The target is an amidohydrolase from Alphaproteobacteria, possibly a single domain of it.

Target sequence: MQPARRLVRIAALALVIPLTACQGAPSSPHLITIAKPARAGEALIQGELAVVRGCVVVKGPRRNSTVLFDPGVTLLPSVEGLHDPHSGNDIPFGQRISGGGGFLRENAKGWPISDIERFYGVTIPAACPKDDIMRLRNMEVLEG

Starting minibinder sequence: MFKNREELDEFLKKVFREYYENGKVKPSVEELKELLKEVEKAIKEDPDSEILQAMRDFLEELIEEKS

Backbone model:
């Protein structure tokens, strides 16, 4: 029943961390915006806007959804949130939000990833969830 | 034209793949316009379908390109 105790090896890996710090600064979250304006579904979407493994997602009860944003959505200068020009709102990561949209893939059903990428002119990073992919627009922060 | 939504969806996928693989599609402009009407009808029944909205945009652009 002994799980492999990797804690001692984690400490050894910590000794390597200073050397890897010379390889680069932490990168900004990957913000996926579609290449040109496109109509979207109008389903109500609610959830937490977050960054997970460098990917901007909406967290759901069971799974995280990768978001394809409209052109013009940008990272805030602090890189701790987004500016949505369609709603006029600044949306910090970690906030529960609502918006309009719909799923291109939901629970691994829907368009193949390559078709989504071709249609919208995007590249979905390998670290982003691929079982759930949505469009989302007109975001606002939900008050708790 | 289409007996059900599944038949429409399969035909849309075929047209989309033909375009992105070959740069052109077999249906004529007139056939594409009829297909667009079918998509618009399906949207009325399922307005939250992200895929139908994308196909409407695709067909409108394709019709414009061929016109």
């Amino acid at each position: 029943m002994q799980p492999a105790r990797r804690l001692v090896r984690i400490a050894a890996l910590a000794l390597v961390i200073p050397l890897t710090a010379c390889q680069g600064a932490p990168s900004s979250p990957h913000l996926i915006t579609i290449a040109k304006p496109a109509r979207a579904g109008e389903a109500l979407i609610q959830g937490e806007l977050a960054v997970v493994r460098g990917c901007v997602v909406v967290k759901g009860p069971r799974r995280n959804s990768t978001v394809l944003f409209d052109p013009g959505v940008t990272l805030l200068p602090s890189v701790e949130g987004l500016h949505d020009p369609h709603s006029g709102n600044d949306i910090p990561f970690g906030q529960r939000i609502s918006g309009g949209g719909g799923f291109l893939r939901e629970n691994a059903k829907g368009w193949p990833i390559s078709d989504i990428e071709r249609f919208y002119g995007v590249t979905i990073p390998a670290a982003c969830p691929k079982d759930d992919i949505m469009r989302l627009r007109n975001m606002e922060v939900l008050e708790g | 034209m289409f007996k059900n939504r599944e038949e429409l969806d399969e035909f849309l996928k075929k047209v989309f793949r033909e375009y992105y693989e070959n740069g052109k599609v077999k249906p004529s402009v007139e056939e594409l316009k009829e297909l667009l009407k079918e998509v618009e009808k399906a949207i009325k029944e399922d307005p939250d379908s992200e895929i139908l909205q994308a196909m409407r945009d695709f067909l409108e652009e394709l019709i414009e390109e061929k016109s």

All structures and outcomes here are computed predictions, and none comes from an experiment.

## Glu60Lys

In the binder's third helix, Glu60 forms a salt bridge with Arg39 on a target loop. How does Glu60Lys compare with the reference, the best design so far?

The predicted effect is negative, and the starting design remains the reference. The mutant has no reliable docked position, probably because lysine turns attraction to Arg39 into repulsion.

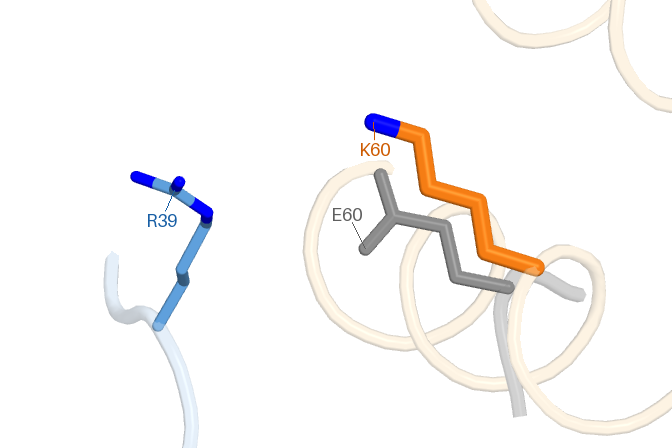
Glu60Lys beside the target's Arg39, with the old side chain gray, the new one orange and target residues blue. The close-ups each come from a single predicted structure, whose polar contacts are dashed; the text follows the consensus of the predictions, so the two can differ.

## Met55Leu and Phe58Asp

Further back on that helix, Met55 rests on the target's Trp111 and Phe58 on its Phe119. What follows from Met55Leu with Phe58Asp?

The pair is predicted to be damaging and is dropped. No dependable pose emerges. A charge against an aromatic ring is the likelier culprit, though this mutant cannot separate the mutations.

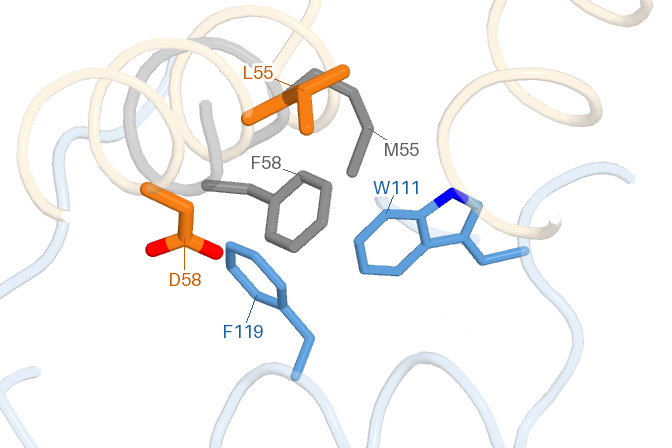
Phe58Asp and Met55Leu, laid onto the earlier pose, with the target's Trp111 and Phe119.

## Tyr20Lys and Ile51Pro

Tyr20, in the binder's first helix, lies against the target's Arg118, while Ile51, early in the third, contacts Trp111. What do Tyr20Lys and Ile51Pro do together?

They are predicted to be advantageous, and this mutant becomes the reference. Lys20 only grazes Arg118, while Pro51 keeps the Trp111 contact. Proline often suits a helix's first turn and can stack on aromatic rings, but either mutation could supply the gain.

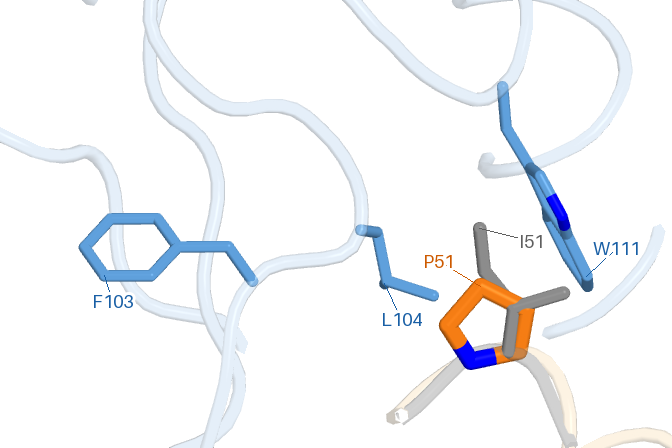
Ile51Pro with the target's Phe103, Leu104 and Trp111.

## Phe16His and Ala54Leu

The binder's Phe16, in the first helix, touches the target's Phe119. Its Ala54, in the third, meets both Trp111 and Phe119. How does Phe16His with Ala54Leu fare?

The predicted effect is strongly negative, so neither is kept. The binder finds no convincing placement. Histidine may be too polar for this patch, leucine too large, or both.

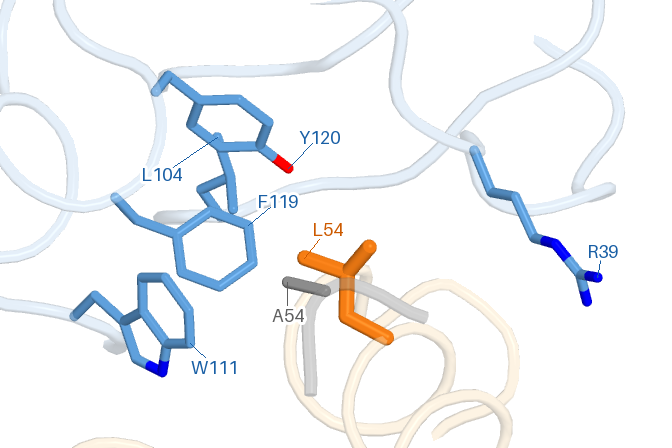
Ala54Leu among the target's Arg39, Leu104, Trp111, Phe119 and Tyr120.

## Arg56Lys

Arg56, in the binder's third helix, lies against the target's Arg39 despite their like charges. Does Arg56Lys matter?

It is predicted to be tolerated without benefit, and the reference stands. Lysine preserves both the contact and the positive charge, so little seems to change.

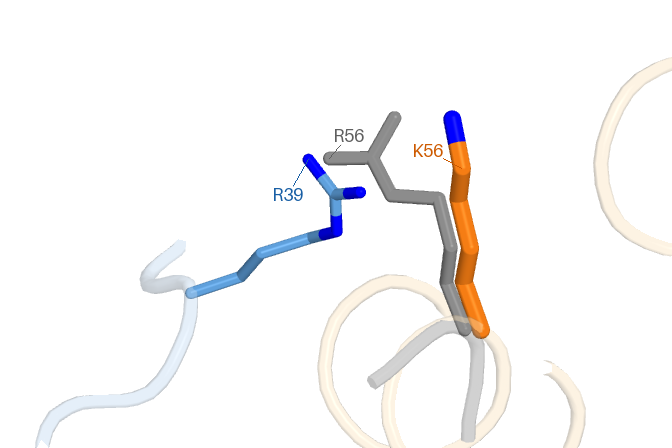
Arg56Lys next to the target's Arg39.

## Ala54His

The binder's Ala54 sets its methyl group against the target's Trp111 and Phe119. What happens with Ala54His alone?

This mutation is predicted to be severely damaging and is discarded. Docking becomes uncertain, suggesting that a bulkier, polar ring cannot fit where the helix approaches the target so closely.

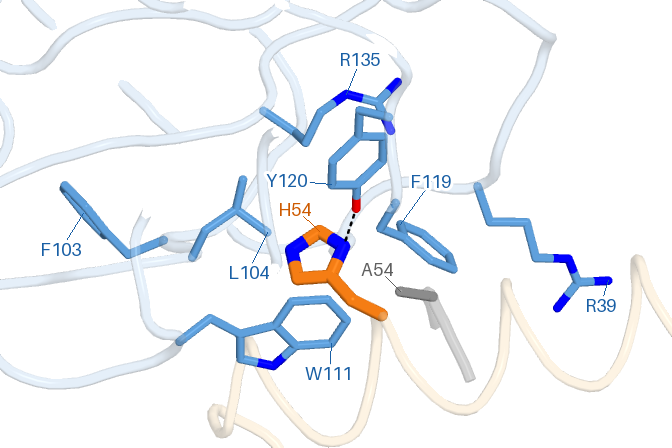
Ala54His with the target's Arg39, Phe103, Leu104, Trp111, Phe119, Tyr120 and Arg135.

## Phe16Tyr and Ala54Trp

The binder's Phe16 and Ala54 share the target's Phe119, and Ala54 also reaches Trp111. What comes of Phe16Tyr with Ala54Trp?

A strongly negative effect is predicted, leaving the reference unchanged. No credible pose is found. Crowding by tryptophan would agree with the earlier results at position 54, while the effect of tyrosine's hydroxyl remains unknown.

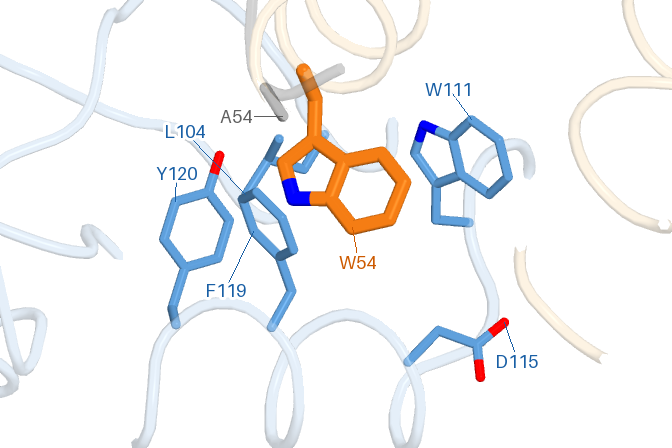
Ala54Trp with the target's Leu104, Trp111, Asp115, Phe119 and Tyr120.

## Glu50Ala and Ala54Val

At the start of the binder's third helix, Glu50 nestles against the target's Ala40, Gly102, Phe103, Leu104 and Arg135, and hydrogen-bonds to the backbone of Gly41 and Gly102. Ala54 faces Trp111 and Phe119. What is the effect of Glu50Ala with Ala54Val?

The combination is predicted to be highly damaging and is set aside. The complex has no well-defined arrangement. Alanine cannot make glutamate's side-chain hydrogen bonds, and branched valine may crowd the aromatic rings, so either could be responsible.

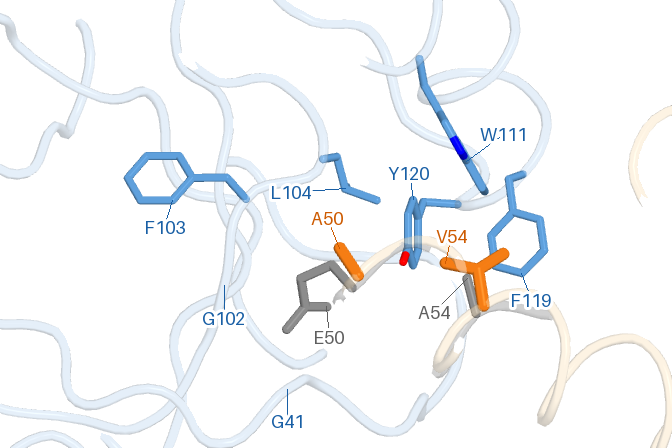
Glu50Ala and Ala54Val, laid onto the earlier pose, with the target's Gly41, Gly102, Phe103, Leu104, Trp111, Phe119 and Tyr120.

## Phe16Ala

The binder's Phe16 leans on Phe119 in a target helix. What does Phe16Ala do by itself?

Its predicted effect is sharply negative, so phenylalanine stays. The mutant cannot be placed with confidence. The ring probably supplies important nonpolar contact and may also brace the binder's own helices.

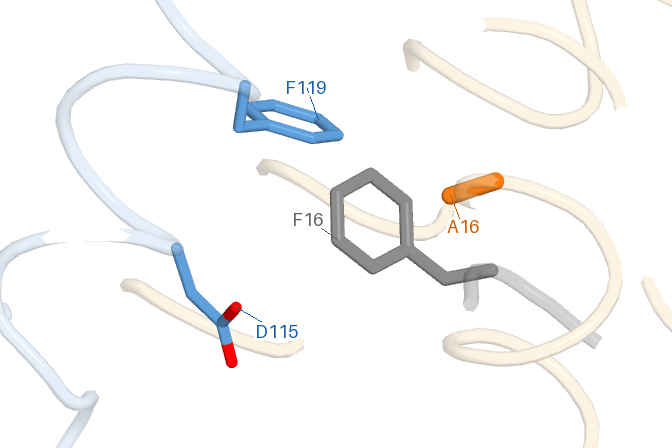
Phe16Ala near the target's Asp115 and Phe119.

## Met55Leu and Arg56His

The binder's Met55 contacts the target's Trp111, and Arg56 adjoins the similarly charged Arg39. How do Met55Leu and Arg56His perform?

Together they are predicted to be tolerated, with no gain to carry forward. Leu55 and His56 keep their respective partners. The binder's Lys13 now reaches Trp111 and its Gln53 contacts and hydrogen-bonds to Arg39, but Asp57 and Glu60 lose their salt bridges to that arginine. These shifts may cancel out. Leucine's acceptance here also casts further suspicion on Phe58Asp in the earlier pair.

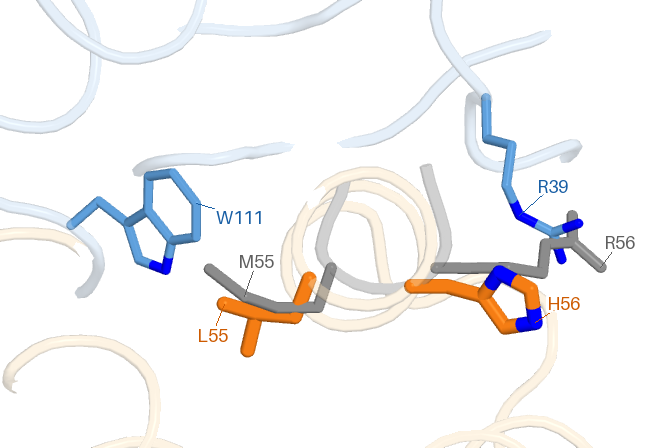
Met55Leu and Arg56His with the target's Arg39 and Trp111.

## Asp57Ser

Asp57, in the binder's third helix, sits against the target's Arg39, forming a salt bridge and a hydrogen bond to its backbone. What results from Asp57Ser?

The predicted effect is strongly positive, making this the new reference. Serine gives up the salt bridge, keeps the backbone hydrogen bond and adds contact with the target's Ala38. The binder's Gln53 and Glu60 also settle against Arg39. A small, uncharged hydrogen-bonding side chain may let the loop nestle closer.

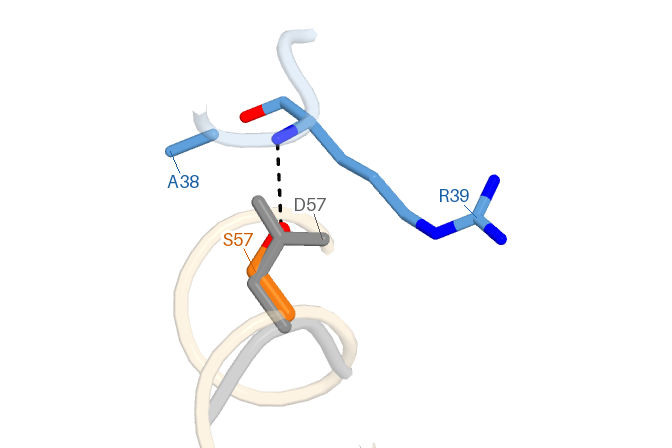
Asp57Ser with the target's Ala38 and Arg39.

## Pro51Arg and Ser57Val

The binder's Pro51 rests on the target's Trp111, while Ser57 touches Ala38 and Arg39 and hydrogen-bonds to the latter's backbone. How does Pro51Arg with Ser57Val compare?

It is predicted to be very damaging, and both mutations are dropped. The binder docks differently, with Arg51 lacking a consistent partner and Val57 lying against the target's Gly110 and Trp111. Losing either proline's compact ring or serine's hydroxyl could have unsettled the earlier pose.

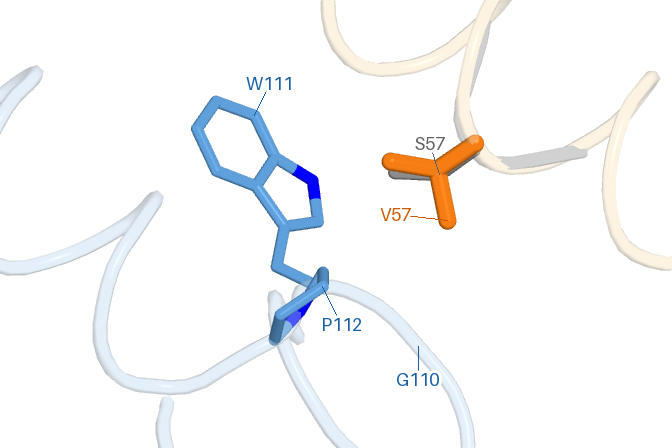
Ser57Val, with the old binder laid onto the new pose, near the target's Gly110, Trp111 and Pro112.

## Asp48Tyr

Asp48, in the loop before the binder's third helix, touches the target's Ala43. What does Asp48Tyr bring?

The effect is predicted to be negative, so aspartate is retained. Tyrosine keeps Ala43 and also reaches the target's Glu42, so the contacts do not explain the decline. Aspartate may help stabilize the start of the helix.

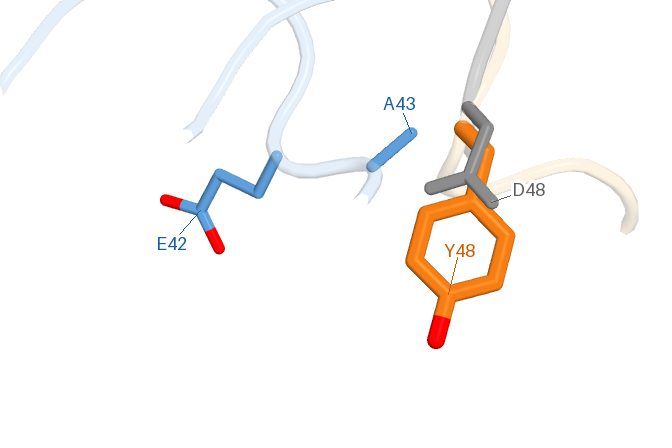
Asp48Tyr beside the target's Glu42 and Ala43.

## Lys13Leu

Lys13, in the binder's first helix, only brushes the target's Asp115. What is the outcome of Lys13Leu?

This mutation is predicted to be advantageous and joins the reference. Leucine lies against both Trp111 and Asp115, although the binder's Glu60 no longer rests as closely on Arg39. Extending the nonpolar cover over Trp111 probably outweighs a poorly engaged charge.

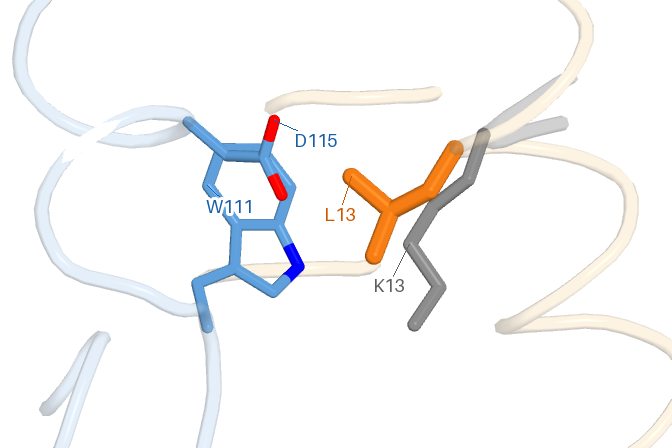
Lys13Leu with the target's Trp111 and Asp115.

## Ala54Trp

The binder's Ala54 still faces the target's Trp111 and Phe119. How does Ala54Trp fare alone in this reference?

Again the predicted effect is strongly negative, and alanine remains. No trustworthy pose forms. Every mutant with a larger residue here has fared similarly, which points to a lack of room.

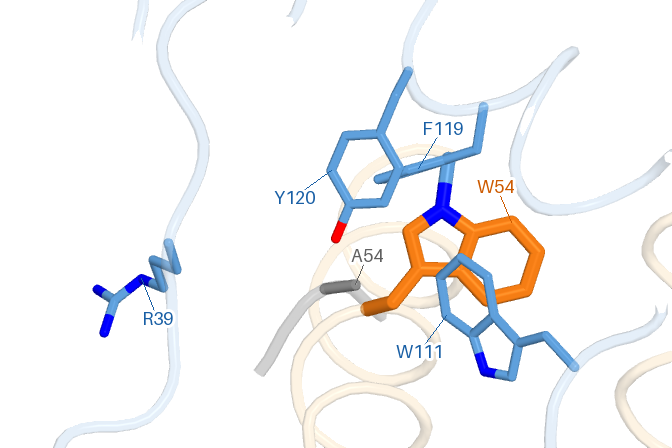
Ala54Trp with the target's Arg39, Trp111, Phe119 and Tyr120.

## Gln53Tyr

Gln53, in the binder's third helix, contacts the target's Arg39 and Ala40. What difference does Gln53Tyr make?

The mutation is predicted to be roughly neutral and is not adopted. Tyrosine lies along the target's Ala40 and Gly41. Meanwhile, the binder loses Glu50's salt bridge to Arg135, Arg56's contact with Arg39 and Ser57's backbone hydrogen bond. The ring's new contact may offset these losses.

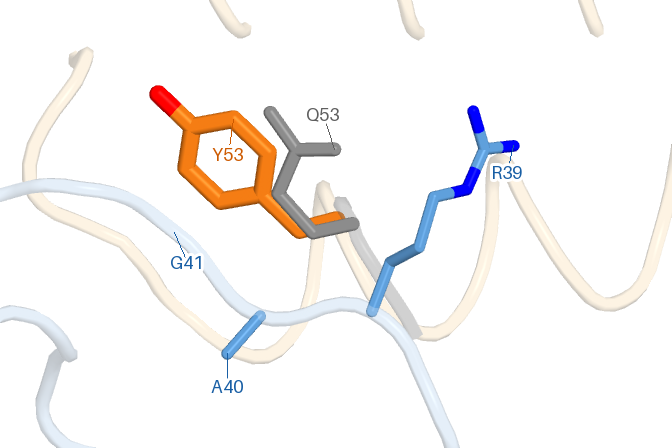
Gln53Tyr with the target's Arg39, Ala40 and Gly41.

## What the predictions favor

The best design carries Lys13Leu, Tyr20Lys, Ile51Pro and Asp57Ser. It is predicted to be far better than the start, with a confidently modelled interface.

Final sequence: MFKNREELDEFLLKVFREYKENGKVKPSVEELKELLKEVEKAIKEDPDSEPLQAMRSFLEELIEEKS

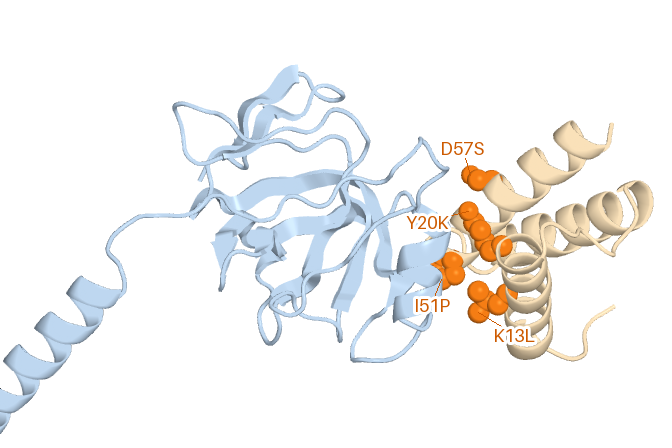
The whole final complex, with the target pale blue, the binder pale orange and side chains that differ from the start as orange spheres.

The predictions favor close nonpolar cover over the target's Trp111 and Phe119. The binder provides it with leucine at 13, phenylalanine at 16 and a small alanine at 54, supported by Pro51, Phe58 and methionine or leucine at 55.

At the target's Arg39, they favor a small hydrogen-bonding serine at binder position 57 and glutamate at 60, while 53 and 56 allow some variation. The binder's Glu50 appears to anchor the third helix through the target's Gly41 backbone and Arg135, though it is never mutated alone. Salt bridges from the binder's Arg17, Glu21 and Glu61 to the target's Asp115, Arg118 and Lys36, respectively, are modelled but untested.

The predictions argue against enlarging binder position 54, stripping the ring from 16, and placing lysine at 60 or tyrosine at 48. Less certainly, they also disfavor a charge at 58 and the pairing of arginine at 51 with valine at 57.